# Tuning an antibody against a Blautia HPr protein, substitution by substitution

The target was a PTS HPr component family protein from Blautia: MCERTVRFSEINEIKEFVSAACRCKFDIDVVSGRIVIDAKSILGMLSLNWDEELRVVYEEQDPQFENVLQKYMTS

The starting binder was an antibody Fv: VH: QITLKESGPTLVKPTQTLTLTCTVSGFSLTDYGVNWIRQPPGKALEWLGVILLNDLKVYNAAFMSRLTITKDNSKNQVVLTMNNMDPVDTATYYCARGLSVSSNDEFAYWGQGTLVTVSS VL: DIQMTQSPSSLSASVGDRVTITCKASQDIYDLVAWYQQKPGKAPKLLIYDASTRATGVPDRFSGSGYGTDFTFTISSLQPEDIATYFCQQEYDTTLTFGQGTKLEIK

This is the structural model for those sequences.
């Protein structure tokens, strides 16, 4: 189980993140407080307070997905 | 029981502004977004836009110049406003909610719809 | 915008027949497609989401499959109450779009 902390500043960044998540065969969750959403849902992602820190939780490492995560990591 | 119900005028003259209200029950607008979708007679459904739980609005680019979606969480109401109506905007208008708490990508709950006719 | 093209636009089938409807996306949408049933004068009803996941309470005869751009919706044994128009919808882009619909009649 892998975990990263990210933050987004605009919708196009979220679109890139969701697209990268959709290419993965494993589940990817995004957690904000008590809310857990599917990273593969664009409207779900847009409903979060994505300009604050978000926790990305996933089961497998994928190099392309990790490269996208690094662009938005906060730690 | 989750319900959505559209209300407003059923007849609008060309160039006038349409205002429709979606009243929801069985869920909170602080937990779910509400979408507006229309269907011209005999034609495909057209997604108009959504107001998300965090008040972010996403509109279909084809309508965004004349479309406004607002809400009042305490009244359980979502309001669609569409300016400069034209006869081609004649359609049944629906409000709809997504399947899960934070997802509005597929629509599990729909209002009954209201037919809006635009004619002189 | 992502265009969803359904085929056929209409069909007639007998009770008990297997019915197949296809939907083609104008770009890769992975498995992010939903299928709806709409009976005359009624709002659409969600049947399938994420290409193959059946919504709660939807009978087993309804199924979906596909990945990428090509998607299939199947009714394994057509029932009289299945007279309706069926739509696909892509779940991937922020501007959600629907197929033009397939009108299903029973002969």

The site combined a helix bearing K15, S19, C22 and R23, a strand running from I35 to D38, and a partly helical stretch from K40 to W50 rich in hydrophobic side chains. Complex structures were predicted and binding effects were judged from those models, so nothing here was measured.

Antibody residues carry H: for the heavy chain or L: for the light chain, and target residues have no prefix. Numbering is sequential along each chain. Every candidate was built on, and compared with, the incumbent, meaning the best design up to that point.

## Candidate 1: S to R at position H:103

Honestly, this mutant looked like an improvement in predicted binding, and it became the incumbent. H:S103, in CDR-H3, had only grazed S41 and G44. Arginine formed a salt bridge with D38, while elsewhere L:L32 settled against C22. The likely benefit was a positive side chain long enough to reach the target's carboxylate.

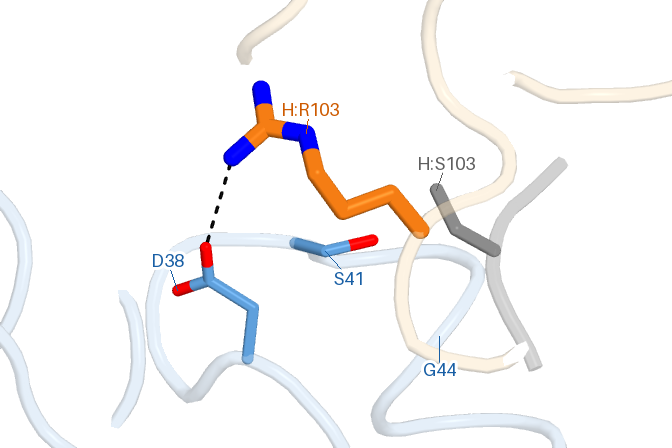
S to R at position H:103 near D38, S41 and G44, with the old side chain in gray, the new one in orange and target residues in blue. In every panel, a dashed line is a polar contact in that particular model; the description keeps to bonds found in a majority of the models.

## Candidate 2: N to T at position H:54, D to N at position L:93

This variant was predicted to be strongly affinity-lowering and was dropped. H:N54, in CDR-H2, had hydrogen-bonded to the backbone of L46, S47 and L48. The shorter, branched threonine merely brushed L46 and S47. Position L:93 hardly touched I42 either way. Losing the amide's bonds seemed the likelier cause, although the charge removed at L:93 could also have mattered.

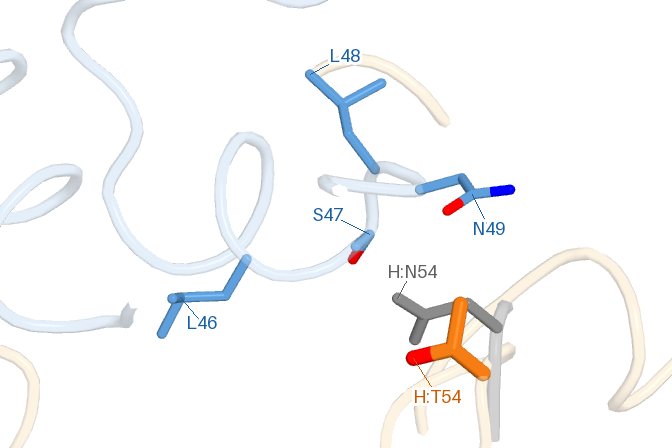
N to T at position H:54, beside L46, S47 and L48.

## Candidate 3: L to Q at position H:56, D to R at position H:105

Modelled binding trailed the incumbent's by a wide margin. Polar glutamine gave up the hydrophobic packing of H:L56 against L46. H:D105 had hydrogen-bonded to S41 and the backbone of L43, whereas arginine lay against K40 and S41 and paired with D38. L:T94 also lost its contact with I42. The new salt bridge evidently could not offset the combined disruption.

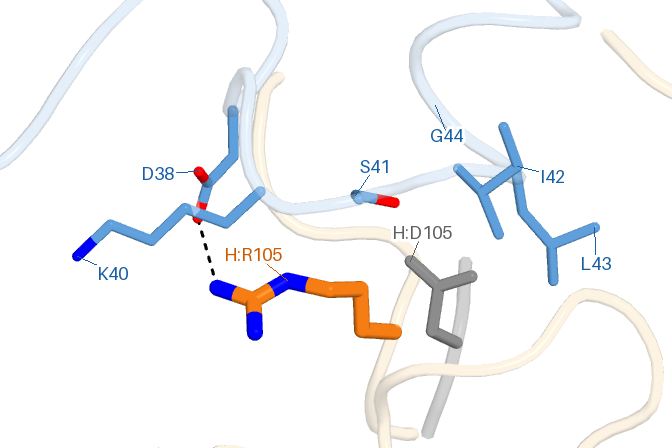
D to R at position H:105, with D38, K40, S41 and L43.

## Candidate 4: R to S at position H:103, Y to S at position L:30

Here's what this pair did to the binder: it sharply lowered predicted affinity. Reverting H:103 removed the D38 salt bridge. In CDR-L1, the ring of L:Y30 had covered C22 and R23; serine still touched C22 and hydrogen-bonded to its backbone, but lost R23. L:L96 also came away from L43. New hydrogen bonds from H:N104 and H:D105 were apparently too little compensation.

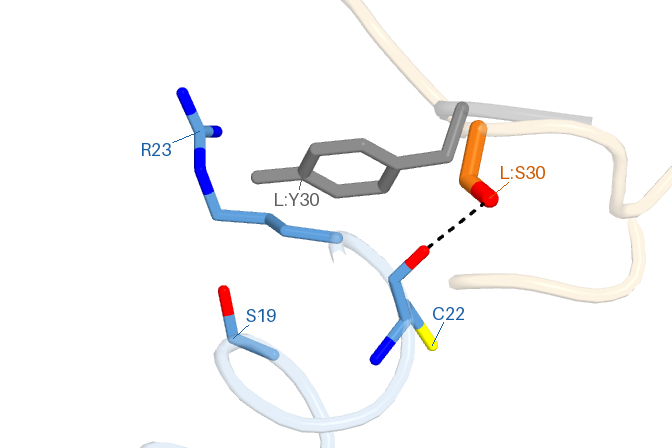
Y to S at position L:30, near S19, C22 and R23.

## Candidate 5: T to I at position L:94

In the predictions, this mutant looked like a wash, so threonine stayed. L:T94, in CDR-L3, rested on I42, and the larger, more hydrophobic isoleucine reached K15 and L46 as well. The contacts did not explain why the extra packing brought no gain.

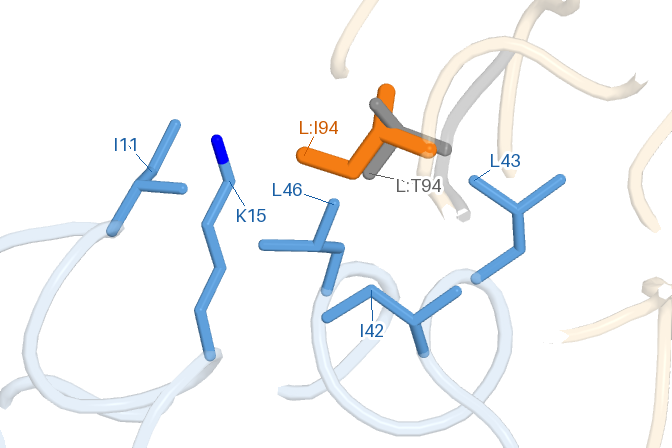
T to I at position L:94, among K15, I42 and L46.

## Candidate 6: L to M at position H:56, R to N at position H:103

The models marked this variant as affinity-lowering. Methionine preserved the packing on L46 and extended it to W50. Asparagine, short and neutral, only skimmed D38 and S41, and L:L32 left C22. The lost salt bridge was the natural suspect, and methionine's own effect remained unresolved.

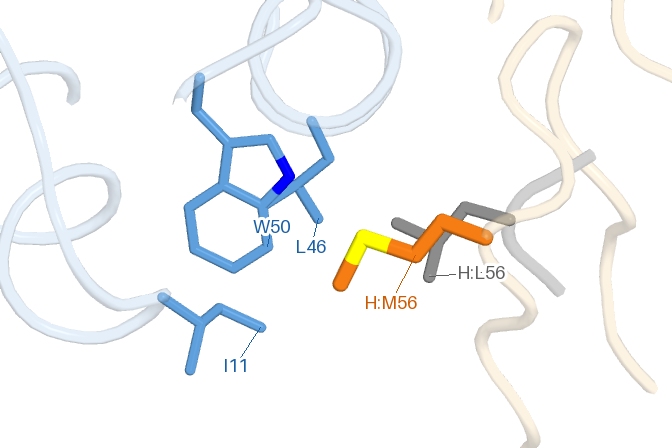
L to M at position H:56, next to L46 and W50.

## Candidate 7: D to S at position H:105, T to I at position L:94

Predicted binding resembled the incumbent's, and neither substitution was kept. Serine gave up the aspartate's hydrogen bonds and made only glancing contact with S41 and L43. L:I94 again met K15, I42 and L46. Since isoleucine alone had been neutral, the aspartate's bonds appeared dispensable when a small polar residue took its place, at least in this pairing.

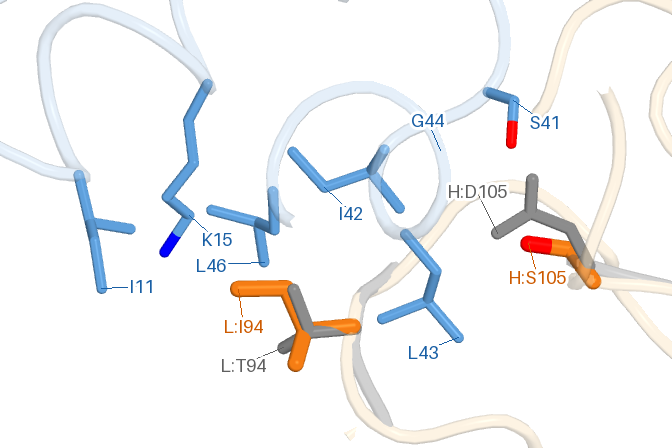
T to I at position L:94 and D to S at position H:105, with K15, S41, I42, L43 and L46.

## Candidate 8: S to M at position H:102, D to L at position H:105

Here's what these substitutions did: they cut computed affinity severely. H:S102 had packed against I37 and shared a backbone hydrogen bond with D38, while H:D105 engaged S41 and L43. Neither replacement could be placed reliably in the model. Two bulkier hydrophobic residues may have disturbed the fit of CDR-H3, but no dependable contacts showed how.

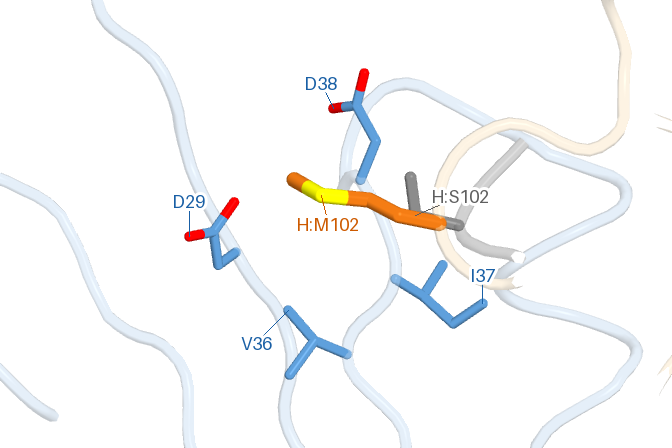
S to M at position H:102, shown with V36, I37 and D38.

## Candidate 9: V to I at position H:101, N to G at position H:104

This mutant looked like a step forward in predicted binding, and both substitutions joined H:R103 in the incumbent. Position H:101 grazed I37 before and after. H:N104 had sat loosely by S41 and L43, whereas glycine hydrogen-bonded to S41 through its backbone. Glycine permits backbone angles that other residues disfavor, which may have helped the loop settle, though neither change was tested alone.

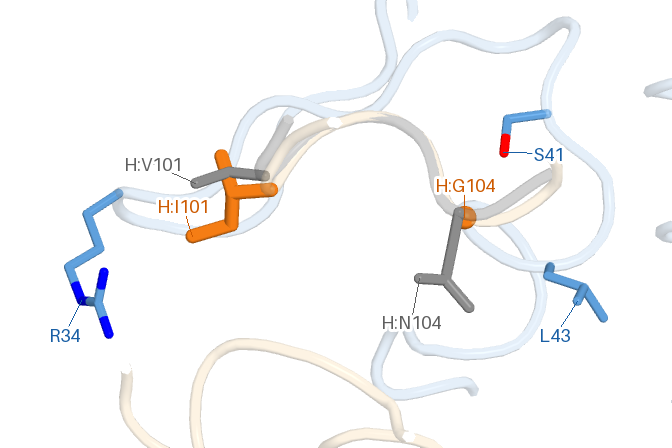
N to G at position H:104 and V to I at position H:101, with R34, S41 and L43.

## Candidate 10: Y to S at position L:30

This variant was computed to be affinity-lowering, so tyrosine stayed. Serine again hydrogen-bonded to the C22 backbone, but the packing on C22 and R23 disappeared, as did that of L:Y92 on S19. With the substitution now isolated, a broad ring seemed to suit this helix better than a small polar group.

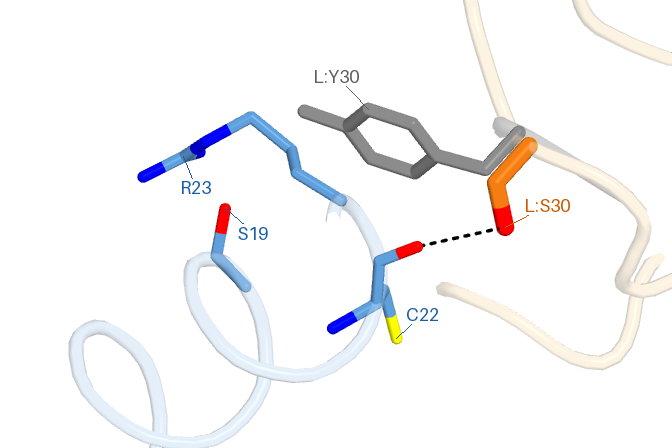
Y to S at position L:30, alongside S19, C22 and R23.

## Candidate 11: D to F at position H:105

Expected binding fell short of the incumbent's. Phenylalanine touched L43 but could not reproduce the aspartate's hydrogen bonds. H:V58 and L:T94 gained contact with L43 while H:V50 lost it, and the bonds from H:G104 to S41 and from H:N54 to the L48 backbone vanished. Because serine had been tolerated here, the ring's bulk and its effect on neighbors seemed a better explanation than the missing carboxylate.

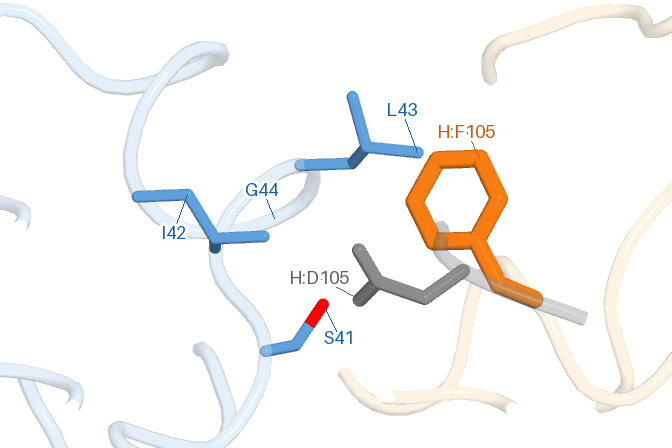
D to F at position H:105, near S41, I42, L43 and G44.

## Candidate 12: L to F at position H:53, T to P at position L:95

Here's what this pair did: it raised predicted affinity, and both substitutions were carried forward. H:L53 had packed only on S47, while the larger phenylalanine also reached I35 on the strand. Position L:95 made no consistent target contact either way, but nearby L:D93 gained a salt bridge with K15 and L:T94 released I42. Proline restricts the backbone and may have reshaped CDR-L3. Either substitution, or both, could have supplied the gain.

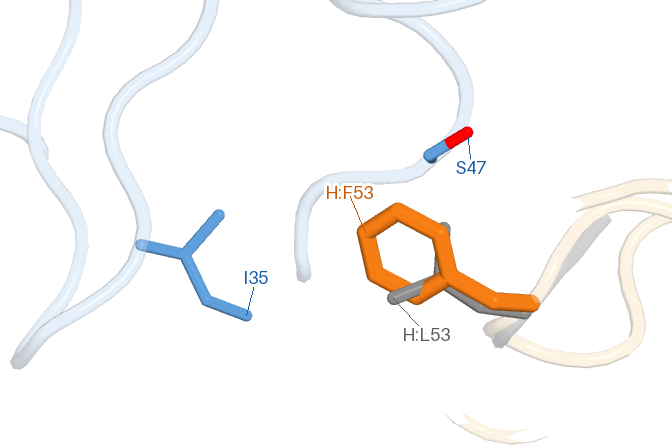
L to F at position H:53, with I35 and S47.

## Candidate 13: L to F at position L:32

Honestly, the modelled result looked like a wash, and leucine was retained. Phenylalanine kept the contact with C22 and added K40. The position seemed to have room for a ring, but as at L:94, touching more of the target brought no clear benefit.

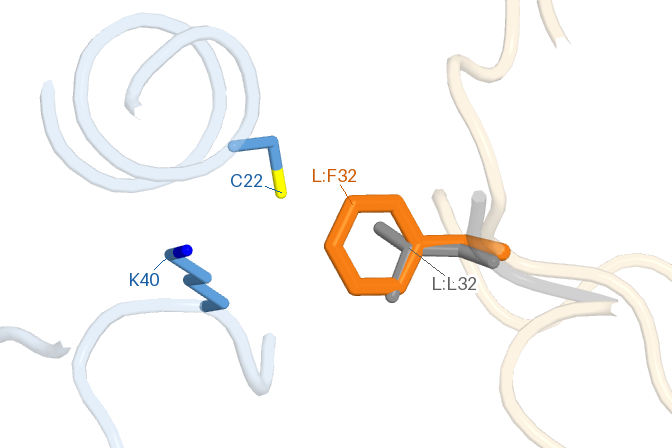
L to F at position L:32, beside C22 and K40.

## Candidate 14: S to M at position H:102, D to N at position H:105

The prediction classed this variant as affinity-lowering. Methionine kept the I37 contact and the backbone bond to D38, and added V36. Asparagine preserved the hydrogen bonds to S41 and the L43 backbone, but lacked the incumbent's bond to the I42 backbone. H:R103 also stopped packing on D38. These modest shifts did not clearly explain the decline or show which substitution caused it.

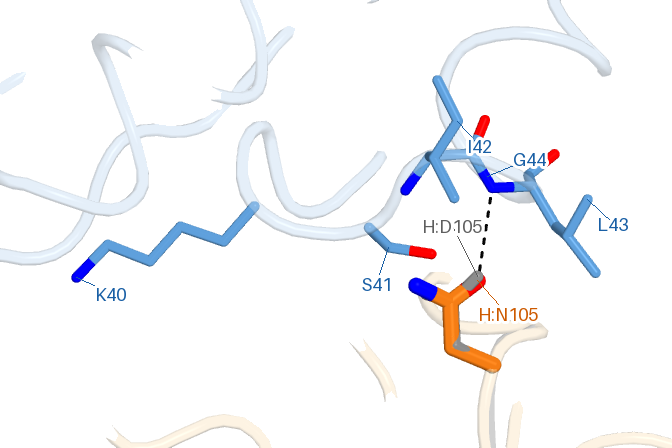
D to N at position H:105, next to S41, I42 and L43.

## Candidate 15: V to Y at position H:50, R to Y at position H:103

Computed binding lagged far behind the incumbent's. H:Y50 packed on L43 as valine had, while H:Y103 scarcely met D38 and could form no salt bridge. H:N54 lost its packing on S47 and its bonds to the L46 and L48 backbone, perhaps because the larger residue at H:50 displaced CDR-H2. New contacts from H:V58, H:S102 and L:L96 apparently did not make up the difference.

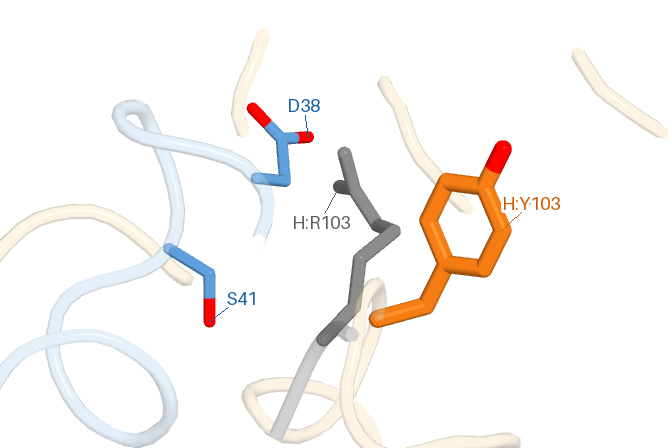
R to Y at position H:103, near D38 and S41.

## The final design

Candidate 12 was the best design overall: VH: QITLKESGPTLVKPTQTLTLTCTVSGFSLTDYGVNWIRQPPGKALEWLGVILFNDLKVYNAAFMSRLTITKDNSKNQVVLTMNNMDPVDTATYYCARGLSISRGDEFAYWGQGTLVTVSS VL: DIQMTQSPSSLSASVGDRVTITCKASQDIYDLVAWYQQKPGKAPKLLIYDASTRATGVPDRFSGSGYGTDFTFTISSLQPEDIATYFCQQEYDTPLTFGQGTKLEIK

It carried L to F at position H:53, V to I at H:101, S to R at H:103, N to G at H:104 and T to P at L:95. Its interface was modelled with confidence, and its predicted binding was far better than the starting design's.

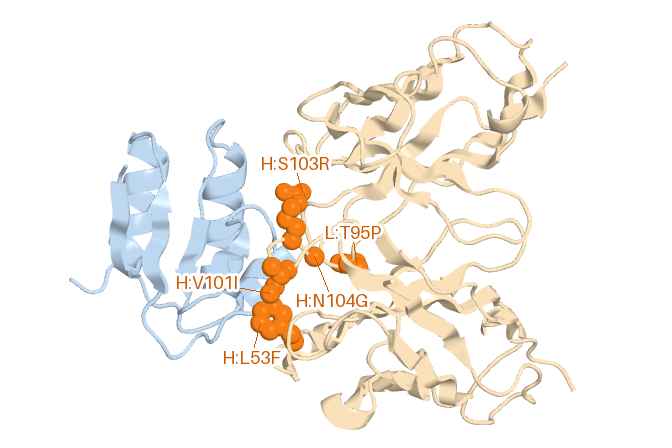
The final complex, with the target in pale blue, the binder in pale orange and side chains that differ from the start as orange spheres.

## What this target wanted from a binder

Around D38 and S41, the predictions favored a long, positive arginine at H:103 among compact neighbors: serine at H:102, glycine at H:104 (introduced with H:I101) and aspartate at H:105, where serine also seemed acceptable.

Along L43 to W50, they favored the backbone-binding amide of H:N54 surrounded by hydrophobic H:V50, H:L52 and H:L56. An aromatic H:F53 reaching I35 was favored together with L:P95. On the helix from K15 to R23, the ring of L:Y30 had the clearest support, accompanied by L:Y92 against S19 and C22 and an acidic L:D93 opposite K15.

The models argued against removing the charge at H:103, shrinking L:30 to serine or putting a bulky residue at H:105. Threonine at H:54, glutamine at H:56, methionine at H:102 and tyrosine at H:50 also looked risky, though each appeared only in pairs. Simply enlarging L:32 or L:94 added contacts without improving predicted binding.